The target is a small carrier domain-containing protein from a Clostridiales bacterium, and the sequence used here may be just one domain of it. The site spans helices and their connecting loops, mixing nonpolar side chains with acidic ones.

Target sequence: MTRRELMERICEITREATGAALSETESLKESGLDSLALVTVIAGIEERFGFFFRDDDLDPERLTTLEALAEITEKYI

The binder is a nanobody, numbered sequentially rather than by an antibody scheme.

Starting sequence: EVQLVESGGGLVQPGGSLRLSCAASGSLSSDYVMAWYRQAPGKGRELVAGIDSDGRTLYADSVKGRFTISRDNAKNTLYLQMNSLRPEDTAVYYCAFHEILDGWSPEGTYWGQGTLVTVSS

Every structure and binding effect described here is computed, not measured. Each variant carries mutations in the binder and is compared with the parent sequence, meaning the best design so far.

We begin with V33T and R56S. In CDR1, Val33 rests against the target's Ser35, Leu36 and Val39, while Arg56 in CDR2 only grazes target Asp34 and Leu36. Given these mutations, the variant is expected to fall far short of the parent sequence in binding. It cannot be placed reliably on the target. A hydroxyl may be unwelcome in Val33's largely nonpolar surroundings, though either mutation could be responsible.

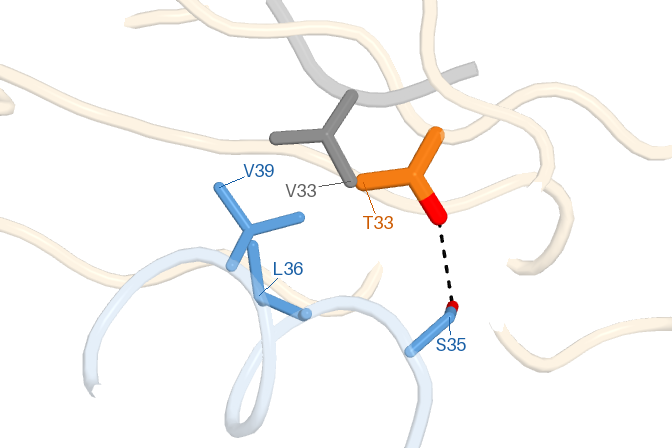
V33T beside target Ser35, Leu36 and Val39, with the old side chain gray, the new one orange and target residues blue. Dashes in these pictures mark polar contacts in a single prediction; the description keeps to bonds found in a majority of the models.

E107V and G108K both lie in CDR3. Glu107 sits near the like-charged target Asp59, and Gly108 brushes target Asp55. All told, this variant is predicted to bind more strongly, and it becomes the parent sequence. Val107 makes only light contact, but Lys108 forms a salt bridge with Asp55, and binder Arg56 gains one with target Asp34. Removing a repulsion and adding an attraction both plausibly suit this acidic patch.

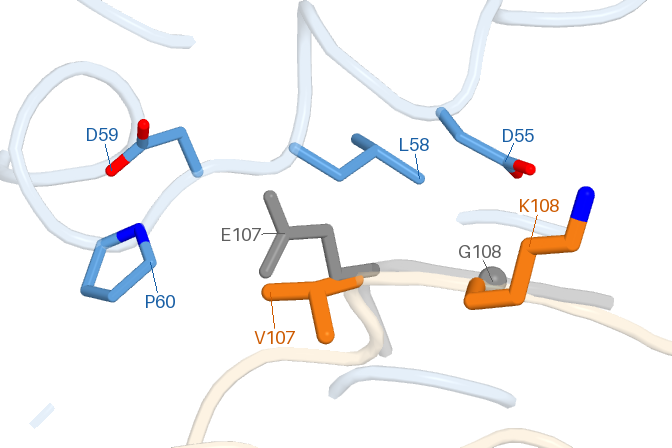
E107V and G108K with target Asp55, Leu58, Asp59 and Pro60.

Next come Y32N and W104L. Tyr32 has no lasting contact with the target, whereas Trp104 lies against target Leu28, Lys29, Leu33, Asp34 and Leu38. The thing to know about this pair is that it strengthens the predicted interaction, so both mutations carry forward. Asn32 also stays clear of the target. Leu104 keeps those partners except Leu28, and binder Asp102 gains a backbone hydrogen bond to target Lys29 and contact with Pro60. The smaller side chain may let the loop settle better.

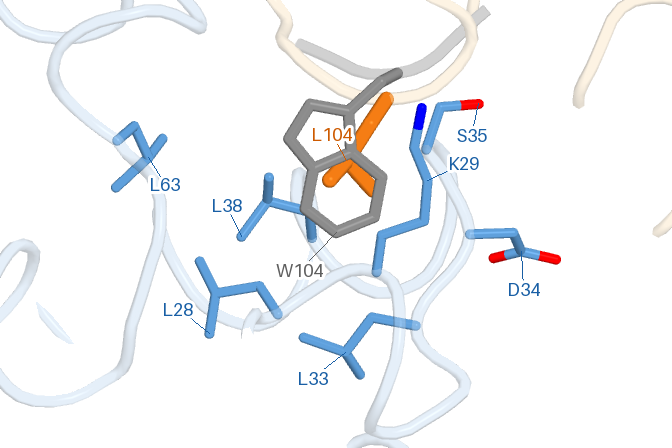
W104L among target Leu28, Lys29, Leu33, Asp34 and Leu38.

S30D changes a CDR1 serine with no persistent target contact, and L104W replaces the leucine lying against target Lys29, Leu33, Asp34 and Leu38. Once they are introduced, the modelled interaction weakens. Asp30 finds no steady partner. Trp104 additionally reaches target Leu28 and Pro60, but binder Asp102 loses Pro60. Touching more residues need not mean fitting better.

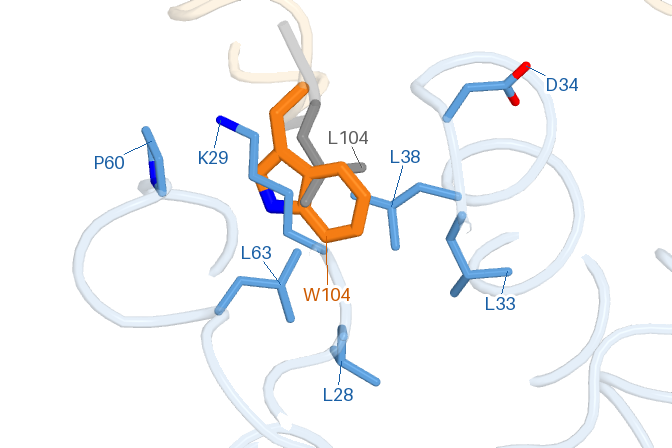
L104W with target Leu28, Lys29, Leu33, Leu38 and Pro60.

I100L and L101M alter CDR3 residues that touch target Ser35 and Pro60, respectively. Together they likely make the nanobody a much looser binder than the parent sequence. Both replacements keep their partners, yet binder Asp102 loses its hold on target Lys29 and Pro60. Even conservative changes in side-chain shape may shift neighbors in this loop.

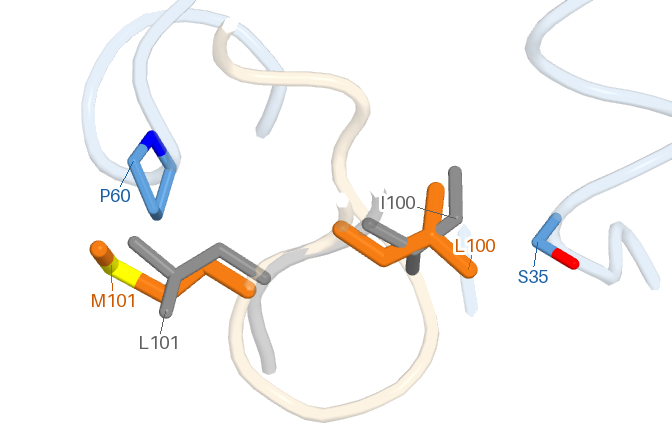
I100L and L101M beside target Ser35 and Pro60.

R56G is paired with L104W. Arg56 forms a salt bridge with target Asp34, and Leu104 occupies its spot by target Leu33 and Leu38. With both mutations, the variant is expected to bind less well than the parent sequence. Gly56 merely skims target Leu36, and Trp104 again spreads to target Leu28 and Pro60 while binder Asp102 loses Pro60. The repeated pattern casts suspicion on the bulky ring.

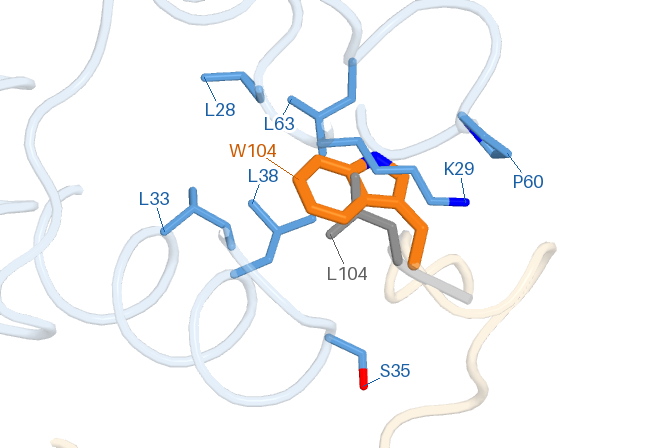
L104W amid target Leu28, Lys29, Leu33, Leu38 and Pro60.

D52N changes a CDR2 aspartate close to the like-charged target Asp34, and I100N changes the isoleucine against target Ser35. On balance, this variant binds far more weakly in the prediction. Asn52 only grazes target Asp34 and Leu36, and Asn100 keeps no steady contact. Binder Leu101 loses target Pro60, and Leu104 loses target Leu33 and Leu38. Any electrostatic relief seems outweighed by looser CDR3 packing.

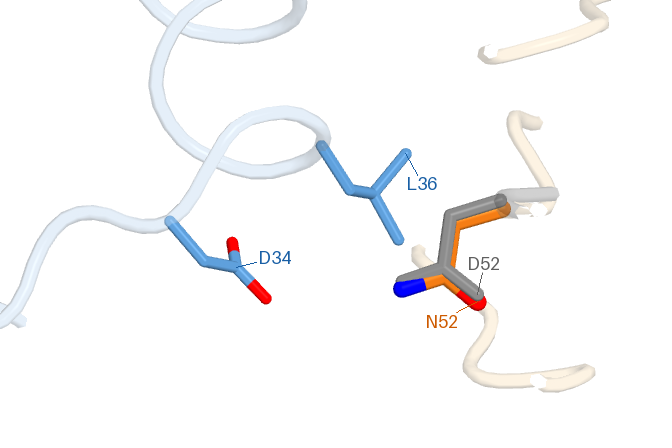
D52N near target Asp34 and Leu36.

D102F and V107Y introduce aromatic rings. Asp102 has its backbone hydrogen bond to target Lys29 and touches Pro60, while Val107 lightly meets target Asp55, Leu58, Asp59 and Pro60. This pair greatly weakens the computed interaction. Phe102 keeps Pro60 but lacks the hydrogen bond, and Tyr107 leans on Asp59. The lost bond, the added bulk or both may be to blame.

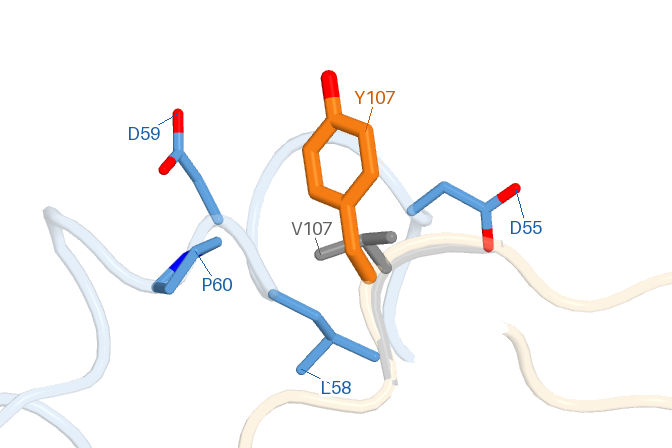
V107Y with target Asp55, Leu58, Asp59 and Pro60.

D102E lengthens that same aspartate by target Lys29 and Pro60, and G103A adds a methyl to a glycine just within reach of target Ser35. Once both are in place, the predicted interaction weakens sharply. Ala103 gains a backbone hydrogen bond to Ser35, but Glu102 loses Lys29 and hardly reaches Pro60. Keeping the charge is not enough here, perhaps because the turn needs aspartate's length or glycine's flexibility.

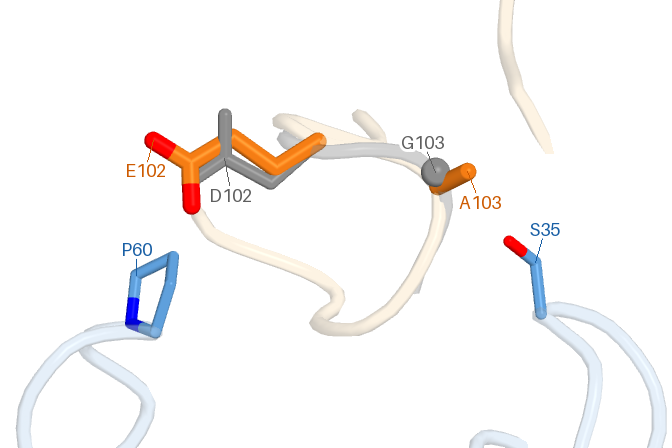
D102E and G103A beside target Ser35 and Pro60.

D52E extends the acid near target Asp34, and I100R puts a charge where isoleucine meets target Ser35. These mutations likely make a far looser binder than the parent sequence. No dependable bound arrangement emerges, so contacts cannot explain the result. A long, charged arginine may be hard to accommodate at position 100.

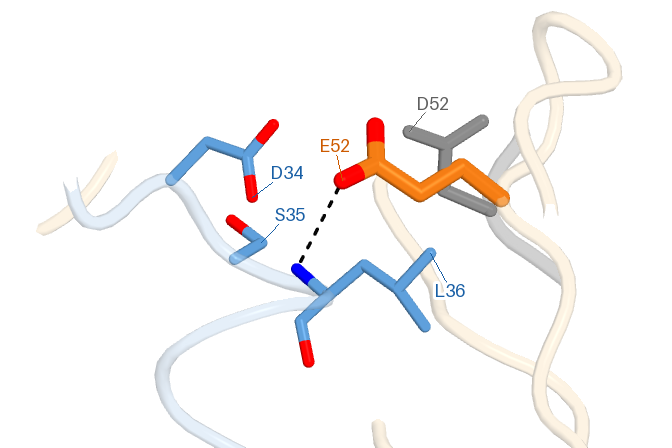
D52E near target Asp34, Ser35 and Leu36.

V33A, made alone, trims the valine that meets target Ser35, Leu36 and Val39. Given this mutation, the variant is expected to trail the parent sequence by a wide margin. As in the variant containing Thr33, the binder's placement becomes uncertain. Alanine is too small and threonine is polar, which suggests that this spot needs both valine's bulk and its nonpolar character.

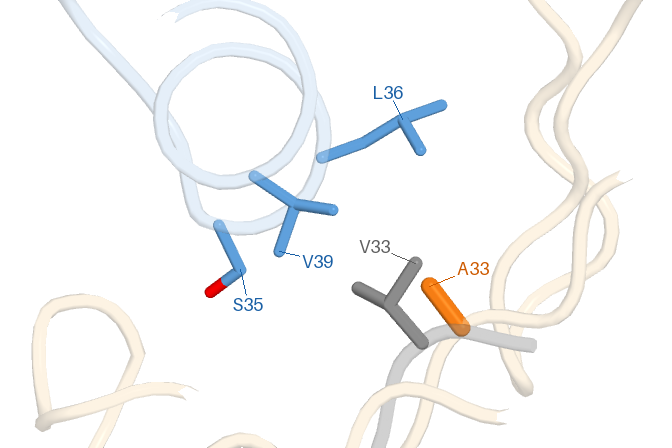
V33A beside target Ser35, Leu36 and Val39.

D52E now accompanies K108Y. Asp52 neighbors target Asp34, and Lys108 holds the salt bridge to target Asp55. All told, the variant is predicted to bind more weakly. Glu52 remains near the like charge, and Tyr108 touches Asp55 but cannot pair with it ionically, a plausible cost. Since Glu52 permits a defined complex here, I100R looks like the more disruptive part of its earlier pairing.

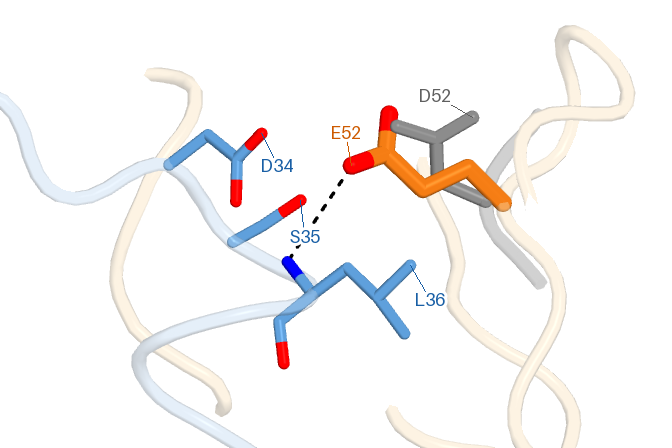
D52E with target Asp34, Ser35 and Leu36.

L58Y and V107L both enlarge side chains. The binder's Leu58, in CDR2, sits against target Leu36 and Thr40, while Val107 skims the target around Asp59 and Pro60. The upshot is a much weaker predicted interaction. Tyr58 keeps both partners and Leu107 presses closer, but binder Tyr37, Leu101 and Asp102 lose contacts with target Ala43, Pro60 and Lys29, respectively. Extra bulk may unseat the binder elsewhere.

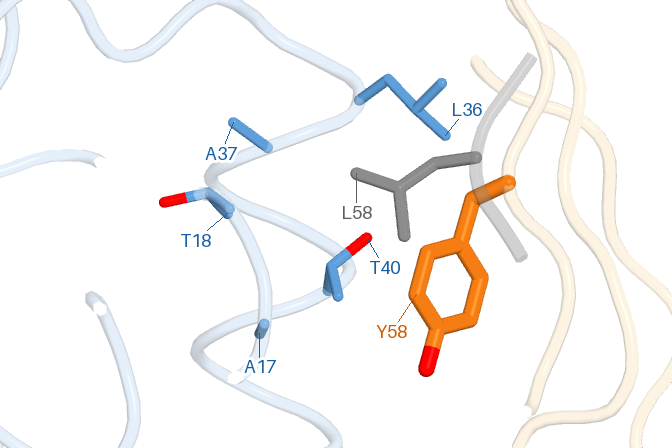
L58Y with target Ala17, Thr18, Leu36 and Thr40.

R56G by itself removes the arginine bridging to target Asp34. Once it is introduced, the modelled interaction persists essentially unaltered, and the parent sequence stays. Gly56 only brushes target Leu36, and binder Leu104 picks up target Leu28. The salt bridge appears dispensable, which points to L104W as the costly mutation when the two were combined.

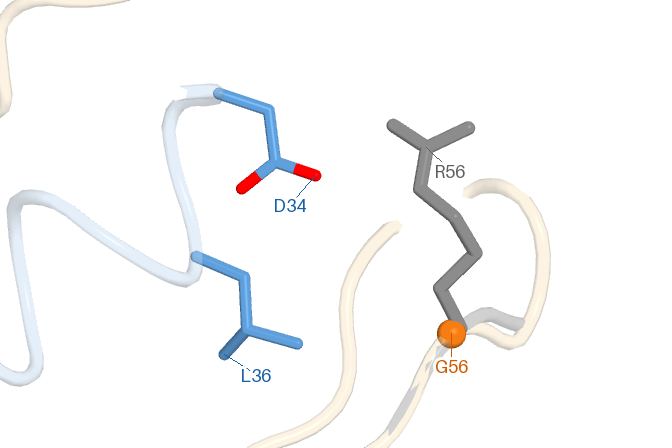
R56G near target Asp34 and Leu36.

S105V changes a CDR3 serine that touches target Pro60. It likely makes the nanobody a tighter binder, and this variant becomes the parent sequence. Val105 contacts target Leu58, Asp59 and Pro60, and binder Val107 now sits firmly against Pro60. A compact nonpolar group seems to fill this spot better than a hydroxyl, even though binder Arg45 loses a salt bridge with target Glu46.

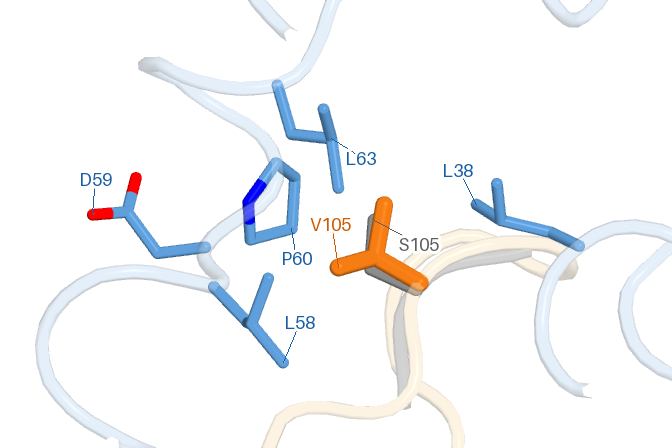
S105V among target Leu38, Leu58, Asp59, Pro60 and Leu63.

P106I replaces the proline nestled against target Leu38, Val39 and Ile42. With this mutation, the variant is expected to bind far less well than the parent sequence. Ile106 trades Ile42 for target Leu58. Despite new contacts elsewhere, binder Leu101 and Asp102 lose target Pro60, and Val105 loses target Leu58. Proline's ring probably holds the loop in a shape its neighbors depend on.

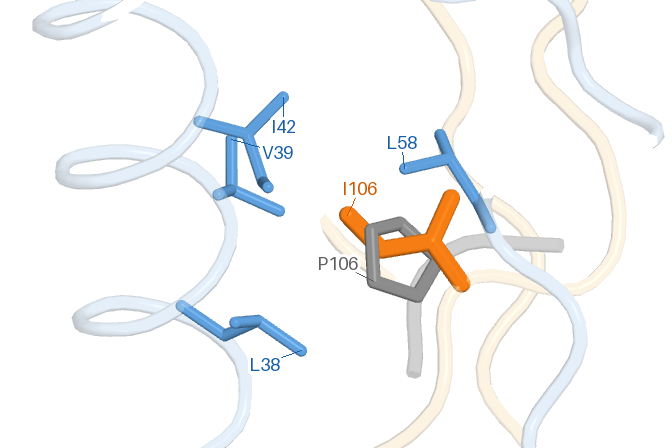
P106I with target Leu38, Val39, Ile42 and Leu58.

R56G returns alongside L58I. In the current parent sequence, Arg56 only grazes target Asp34 and Leu36, while binder Leu58 lies against target Leu36 and Thr40. Overall, the variant is predicted to bind about the same, and it is not carried forward. Gly56 skims Leu36, and Ile58 keeps Leu36 but lets go of Thr40. A similarly sized aliphatic residue appears acceptable here.

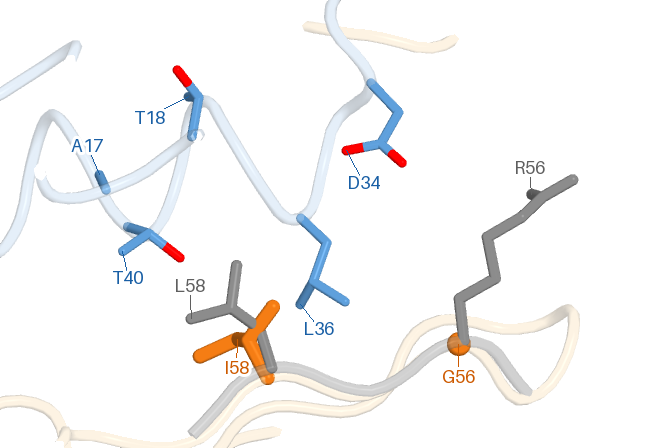
L58I and R56G near target Asp34, Leu36 and Thr40.

V105W and T109H add rings to CDR3. Val105 touches target Leu58, Asp59 and Pro60, and Thr109 is in slight contact with target Asp55. Together they greatly weaken the computed interaction. Trp105 meets target Leu38, Pro60 and Leu63, and His109 reaches target Leu58. However, binder Asp102 loses target Lys29 and Pro60, and Leu104 loses target Leu33, suggesting that the larger groups displace the loop.

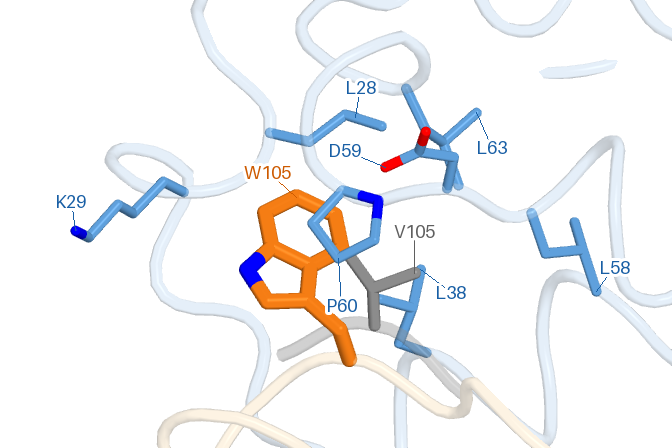
V105W among target Leu38, Leu58, Asp59, Pro60 and Leu63.

The best design overall carries Y32N, W104L, S105V, E107V and G108K. It is predicted to bind far better than the starting design, with a confidently modelled interface.

Final sequence: EVQLVESGGGLVQPGGSLRLSCAASGSLSSDNVMAWYRQAPGKGRELVAGIDSDGRTLYADSVKGRFTISRDNAKNTLYLQMNSLRPEDTAVYYCAFHEILDGLVPVKTYWGQGTLVTVSS

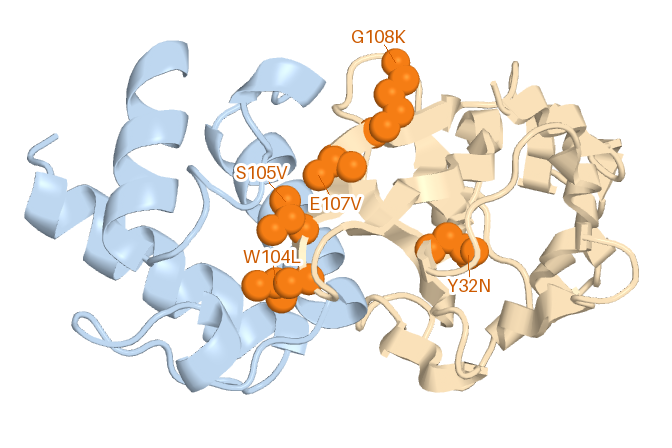
The final complex, with the target pale blue, the binder pale orange and side chains that differ from the start shown as orange spheres.

The predictions favor compact nonpolar side chains against this target. The clearest cases, each tested alone, are binder Val33 on target Ser35, Leu36 and Val39, Val105 on the target's Leu58–Pro60 loop, and Pro106 on target Leu38, Val39 and Ile42. They also favor leucine over tryptophan at binder position 104 and accept leucine or isoleucine at 58, while Arg56 is optional.

On the less direct evidence of paired mutations, the predictions favor keeping binder Ile100 through Gly103 intact, including Asp102's backbone hydrogen bond to target Lys29. Facing target Asp55 and Asp59, they favor a small neutral residue at 107 and lysine at 108. The changes to avoid are shrinking Val33, replacing Pro106, putting polar groups at 33 or 100, and adding aromatic bulk to CDR3, where new contacts often come at the expense of existing ones.